Side-chain requirements of a nanobody interface with ParE

The site on ParE, a plasmid stabilization system protein from Hyphomicrobiales, poses a problem of mixed chemistry. Leucines lie among charged side chains and exposed backbone, so a binder must cover nonpolar surface without stranding the polar groups beside it. All structures and changes in binding described here are computed from predicted interfaces, not measured.

ParE sequence: MTKFTPTAAAFIRKERSYLIGNSRAAARRFVEDIGSVVRMLNEYPQAGAELDLLKGTPLQGVRRWVKGNYTFDYELDAEGEAVVILVRHHAQDDPFLTYEPDDNEDCDP

Starting nanobody: QVQLQESGGGVVGPGGSLRLACAFSGRTFSIYIVAWFRQTPGEERDFVAAIILAEGRTSYGDFVEGRFTITRDNAKNTVNLQMNFLKPEDTADYYCAAVTADSRSGDAGYWGQGTQVTVSS

Numbering is sequential along each chain and follows no antibody scheme. Every mutation is in the nanobody, whose binding loops are CDR1, CDR2 and CDR3. Each mutant is made from and compared with the running best, initially the starting nanobody.

(1) The first mutant combines p.Thr28Ala in CDR1, where threonine grazes ParE Asp93, with p.Leu53Arg in CDR2, where leucine rests on ParE Phe96. The predicted effect is negative, and no reliable pose emerges. Charging a nonpolar contact may be responsible, but the mutations are not separated.

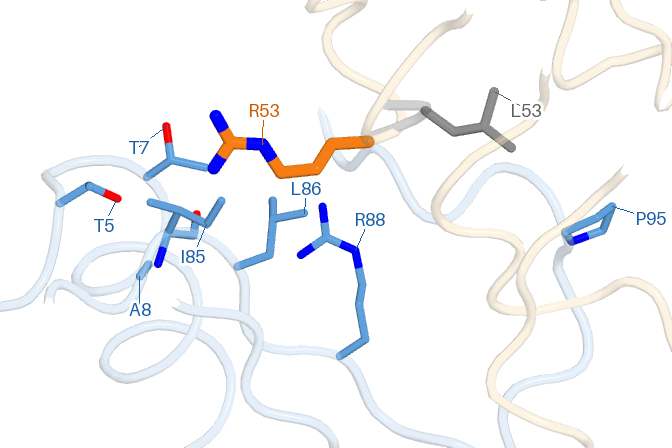
p.Leu53Arg near ParE Ile85, Leu86 and Arg88, with the old side chain gray, the new orange and target residues blue. Here and below, any dashes link polar atoms that lie close in one sampled model; some don't hold up in repeat predictions, and the text doesn't count them.

(2) In CDR1, p.Gly26Tyr replaces a glycine with no stable target contact. The calculation is indifferent. The pose moves, but tyrosine also finds no steady partner, which may explain the tie.

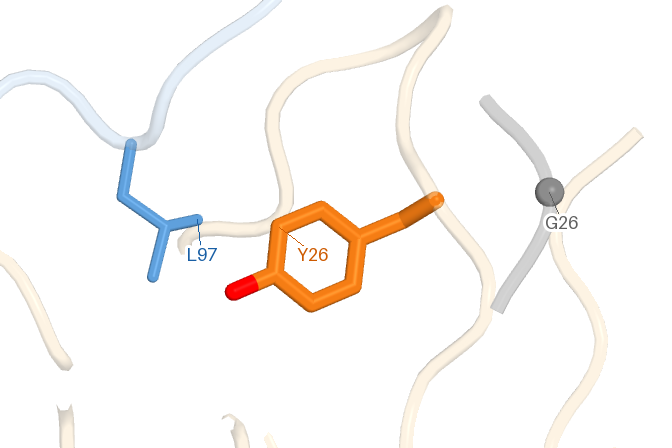
p.Gly26Tyr with ParE Leu97.

(3) The CDR3 mutations p.Val99Leu and p.Thr100Val alter a valine lying against ParE Leu53 and a threonine sharing a backbone hydrogen bond with ParE Arg64. The calculation disfavors the pair and yields no dependable complex. Either new shape might disturb the loop's fit.

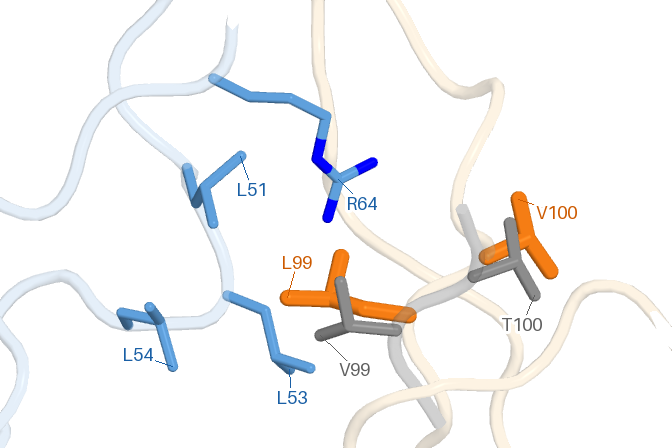
p.Val99Leu and p.Thr100Val with ParE Leu53 and Arg64.

(4) With p.Phe29Tyr, the CDR1 ring touching ParE Asp93 acquires a hydroxyl. The predicted effect is neutral. Tyr29 makes a backbone hydrogen bond with ParE Arg88, and nanobody Glu55 bonds to ParE Thr7, yet these contacts bring no evident advantage.

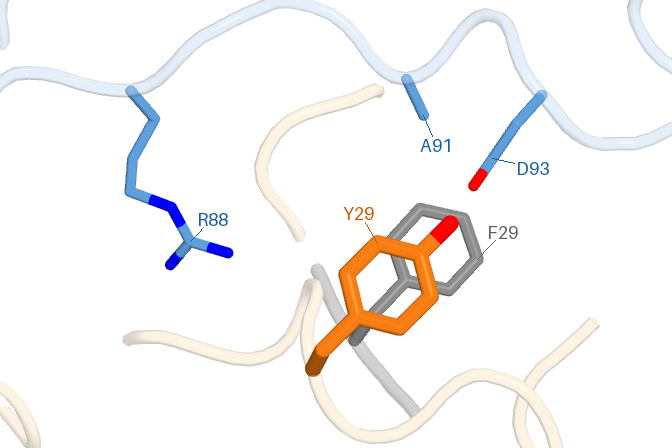
p.Phe29Tyr with ParE Arg88 and Asp93.

(5) In CDR3, p.Ala101Leu enlarges an alanine that sits against ParE Arg88. This is disfavored by the calculation, and the pose becomes uncertain. Leucine probably needs more room than is available.

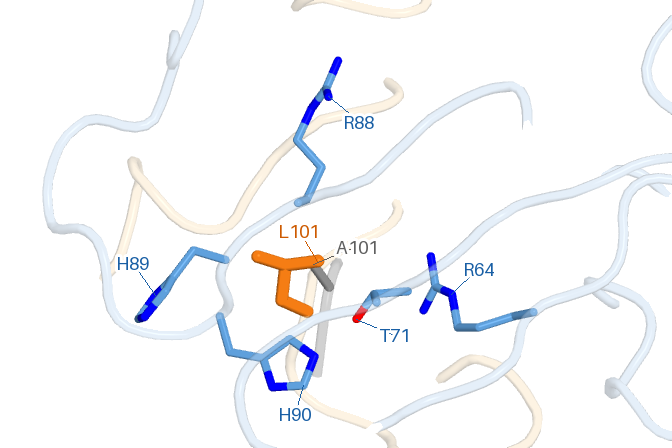
p.Ala101Leu with ParE Thr71 and Arg88.

(6) The mutation p.Gly106Trp replaces a CDR3 glycine that brushes ParE Ala49 and Arg64. Its predicted effect is negative. No pose is trustworthy, plausibly because the indole is too bulky for a loop so close to the target.

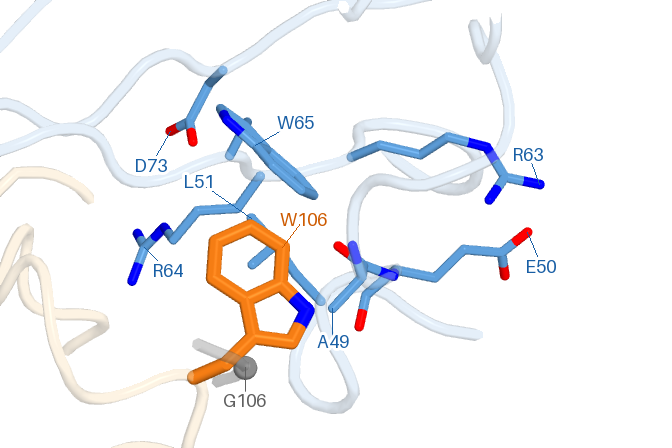
p.Gly106Trp with ParE Ala49, Leu51 and Arg64.

(7) Next along CDR3, p.Asp107Trp removes an aspartate in marginal contact with ParE Asp52. The calculation disfavors it and cannot place the nanobody reliably. Any relief from separating the acids may be outweighed by the ring's bulk.

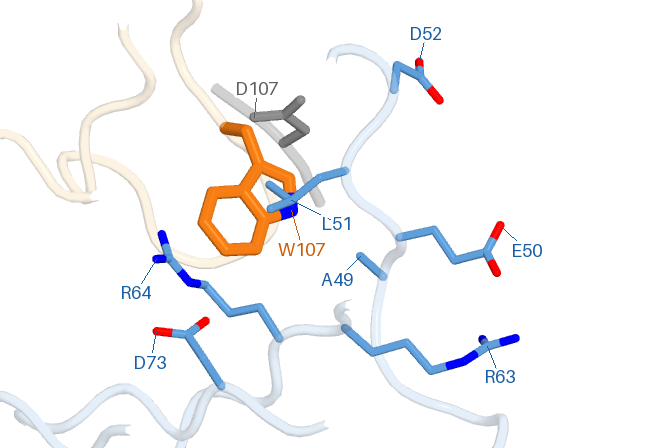
p.Asp107Trp with ParE Asp52 and Arg64.

(8) In CDR1, p.Phe29Ser removes the ring resting on ParE Asp93. The prediction is essentially unchanged. Serine holds no stable contact and the nanobody repositions, suggesting that the ring contributes little in this design.

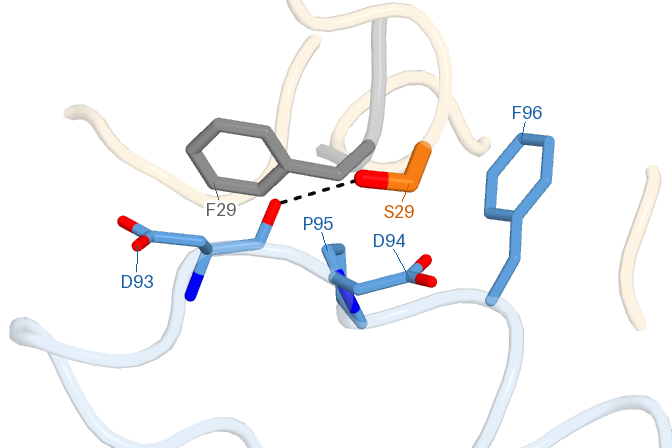
p.Phe29Ser with ParE Asp93 and Phe96.

(9) This mutant joins p.Tyr32Phe in CDR1 with p.Ala54Trp in CDR2. The tyrosine hydrogen-bonds to ParE Arg64 and Asp73 and touches Leu86, while the alanine skims ParE Thr98. The predicted effect is positive, and both mutations enter the running best. In a shifted pose, Phe32 meets ParE Val62, Asp73, Ile85 and Leu86, and Trp54 covers ParE Thr7, Leu86 and Arg88. Broader nonpolar burial probably repays the lost hydrogen bonds, although the credit cannot be divided here.

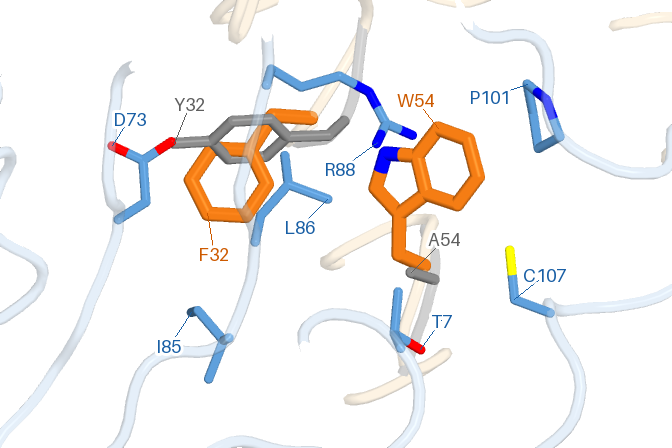
p.Tyr32Phe and p.Ala54Trp with ParE Thr7, Asp73 and Leu86.

(10) In CDR3, p.Val99Met and p.Asp107Lys change the valine on ParE Leu53 and the aspartate now pressed against the like-charged ParE Asp52. The calculation strongly disfavors them, leaving no credible pose. Lysine should complement that acid, so the longer side chains may fit poorly, though neither can be singled out.

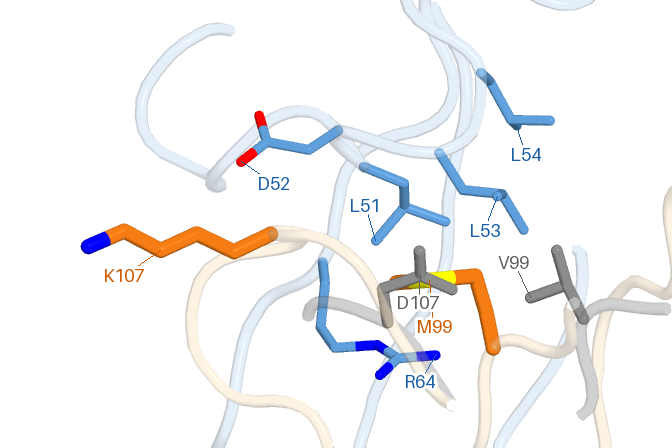
p.Val99Met and p.Asp107Lys with ParE Asp52 and Leu53.

(11) The mutation p.Gly109Tyr replaces a CDR3 glycine lacking any steady partner. The predicted effect is strongly negative. No reliable structure is available to explain it, but the loop in its present form may be unable to seat the ring.

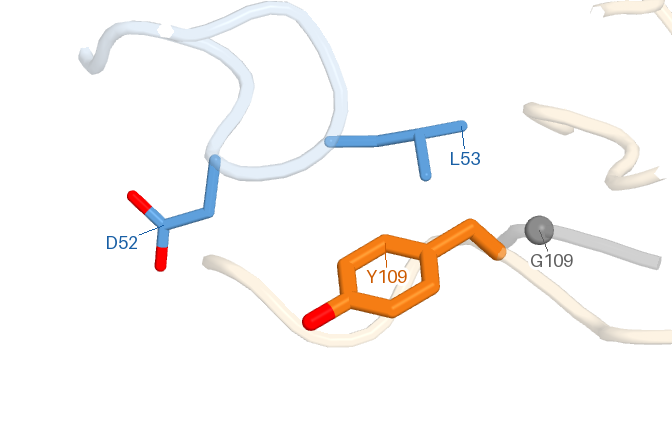
p.Gly109Tyr with ParE Asp52 and Leu53.

(12) With p.Gly106Ala, a methyl is added where CDR3 lightly touches ParE Glu50, Leu51 and Asp52. Strongly favored by the calculation, this becomes the running best. Ala106 lies against ParE Leu51 and forms a backbone-to-backbone hydrogen bond with ParE Asp52. Nanobody Phe29 and Trp54 gain backbone hydrogen bonds with ParE Arg88 and Thr7, respectively. Alanine probably steadies the loop and fills a space too small for tryptophan.

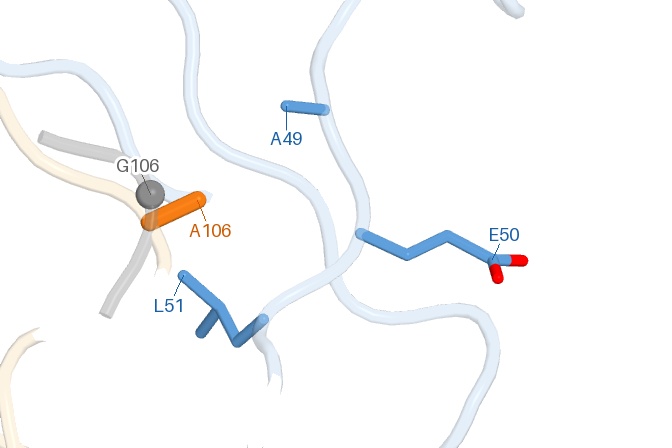
p.Gly106Ala with ParE Ala49, Glu50 and Leu51.

(13) In CDR2, p.Trp54Gly strips away the indole covering ParE Thr7 and Leu86. The predicted effect is negative. The pose shifts, and glycine scarcely reaches Thr7, losing the backbone hydrogen bond there. This suggests that tryptophan helps anchor the loop.

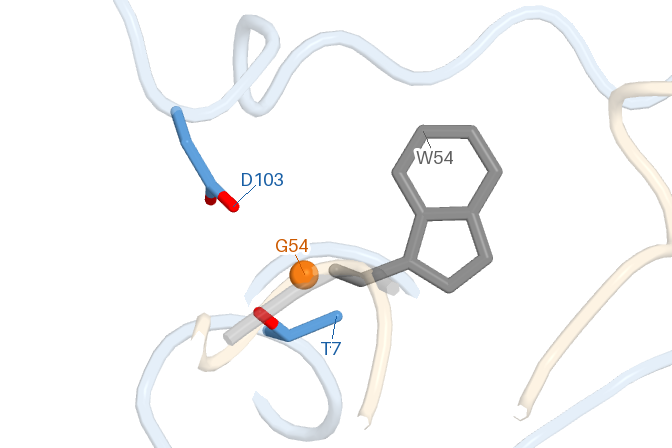
p.Trp54Gly with ParE Thr7.

(14) Here p.Trp54Gly, removing the same indole, accompanies p.Ser103Gln at a CDR3 serine with a backbone hydrogen bond to ParE Arg64. The pair is strongly disfavored by the calculation. Gln103 keeps that bond, but nanobody Phe32 leaves ParE Leu51 and nanobody Val99 leaves ParE Leu54. Since p.Trp54Gly alone costs less, glutamine appears to add a penalty in this setting.

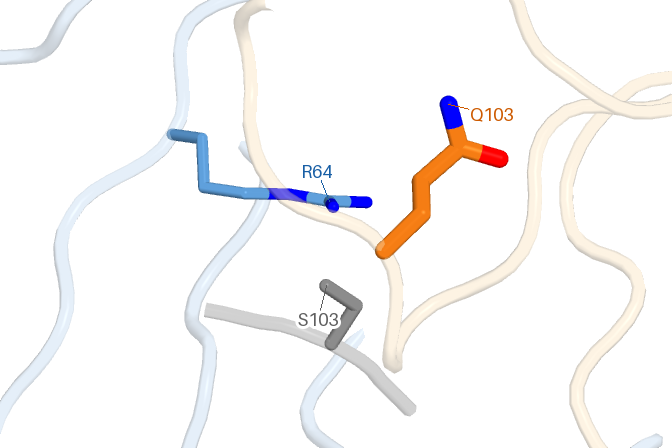
p.Ser103Gln with ParE Arg64.

(15) The CDR3 mutations p.Arg104Gly and p.Asp107Ser shorten an arginine lying on ParE Val66 and His90 and the aspartate beside ParE Asp52. A large negative effect is predicted. Both replacements only graze those partners, and the pose moves. Lost packing or a looser loop may outweigh the reduced repulsion.

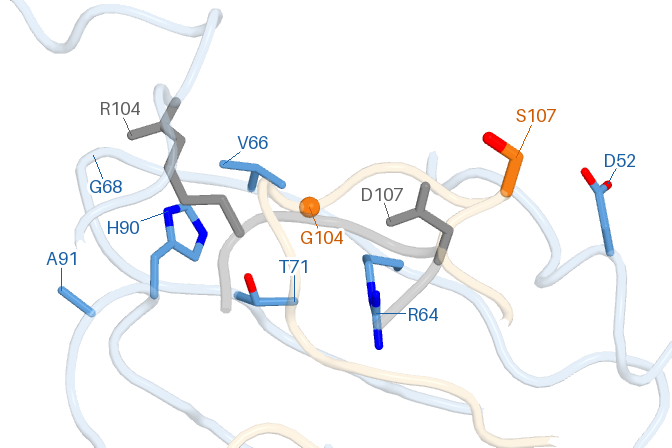
p.Arg104Gly and p.Asp107Ser with ParE Asp52, Val66 and His90.

(16) In CDR2, p.Glu55Leu replaces a glutamate that hydrogen-bonds to ParE Thr5 and touches ParE Ile85. The calculation disfavors it. Leucine retains only the Ile85 contact, and nanobody Trp54 loses its bond to ParE Thr7. These threonines seem to need a polar partner.

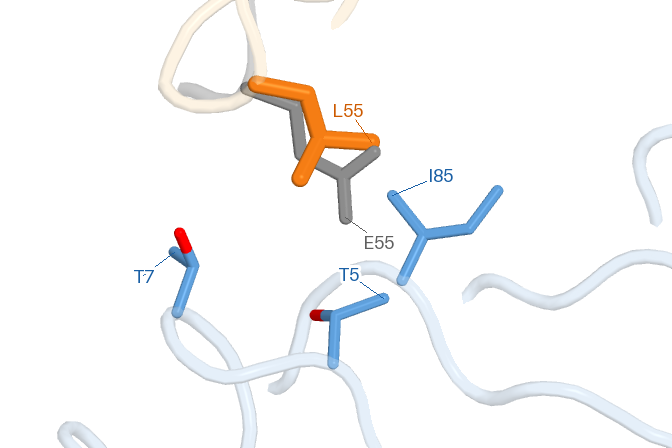
p.Glu55Leu with ParE Thr5, Thr7 and Ile85.

(17) The mutation p.Gly109Tyr recurs at a glycine that still has no stable contact. The predicted effect is positive, and the mutation is carried forward. Tyr109 settles on ParE Leu53, although nanobody Val99 loses ParE Leu54. Only Ala106 distinguishes this nanobody from mutant 11, so the alanine probably arranges CDR3 to accept the ring.

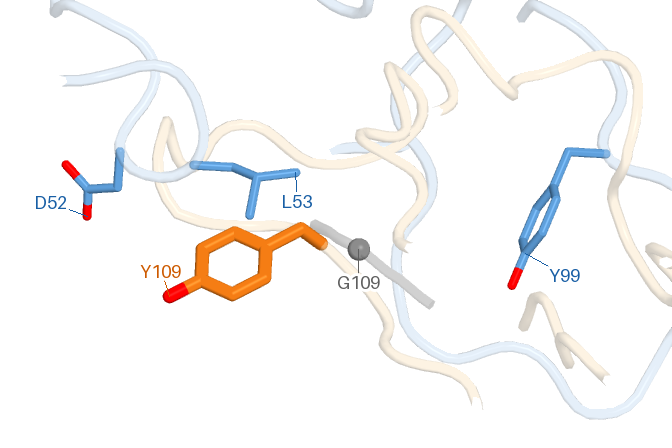
p.Gly109Tyr with ParE Asp52, Leu53 and Tyr99.

(18) With p.Val99Thr, a hydroxyl replaces a methyl in the CDR3 residue resting on ParE Leu53. The calculation strongly disfavors the exchange. Threonine keeps that contact, but the pose shifts and nanobody Phe29 parts from ParE Phe11 and Arg88. Because the shapes are similar, polarity beside the leucine is the likely cost.

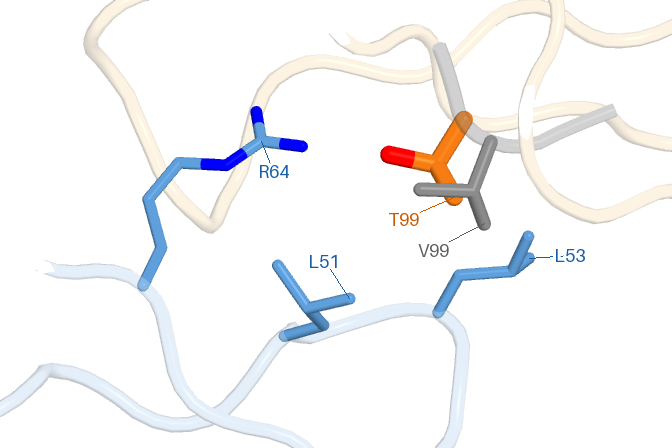
p.Val99Thr with ParE Leu51 and Leu53.

(19) In CDR1, p.Gly26Tyr again replaces a glycine without a steady partner. It is favored by the calculation and joins the running best. Tyr26 merely brushes ParE Pro95, while nanobody Tyr109 gains contact with ParE Asp52. These modest changes do not clearly explain the gain.

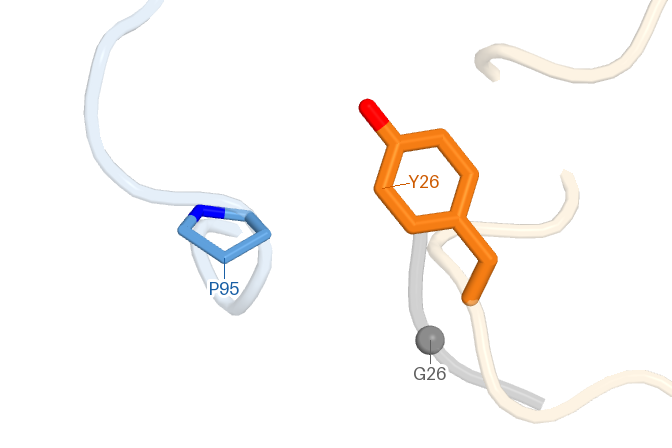
p.Gly26Tyr with ParE Pro95.

The overall best is mutant 19, carrying p.Gly26Tyr, p.Tyr32Phe, p.Ala54Trp, p.Gly106Ala and p.Gly109Tyr. The calculation favors it strongly over the start and models its interface with confidence.

Final nanobody: QVQLQESGGGVVGPGGSLRLACAFSYRTFSIFIVAWFRQTPGEERDFVAAIILWEGRTSYGDFVEGRFTITRDNAKNTVNLQMNFLKPEDTADYYCAAVTADSRSADAYYWGQGTQVTVSS

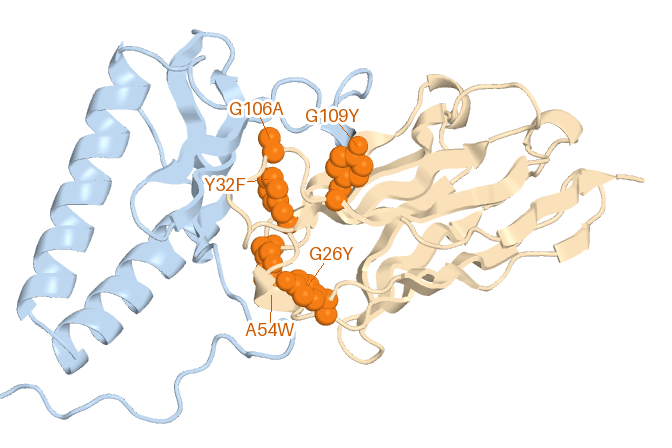
The final complex, with ParE pale blue, the nanobody pale orange and the side chains that differ from the start as orange spheres.

The predictions favor a binder that covers ParE's leucines with closely fitted, largely nonpolar side chains. Nanobody Ala97, Val99 and Tyr109 join framework Phe37 and Trp111 around ParE Leu53. Aromatic rings at nanobody positions 32 and 54 cover ParE Leu86, and a small alanine at 106 fits against ParE Leu51. Tyrosine at nanobody position 109 is favored only with that alanine present, and tyrosine at 26 only in the later design.

Around this core, the predictions favor keeping nanobody Glu55 as a hydrogen-bond partner for ParE Thr5 and Thr7, and preserving CDR3's backbone hydrogen bonds with ParE Asp52, Arg64, Thr71 and Ala91. In the nanobody, they argue against bulk at 101, 106 or 107, a hydroxyl at 99, a nonpolar residue at 55 and loss of the ring at 54. They also favor retaining Asp107 despite its acidic neighbor on ParE, since every mutant replacing it fares worse, although most of those carry a second mutation.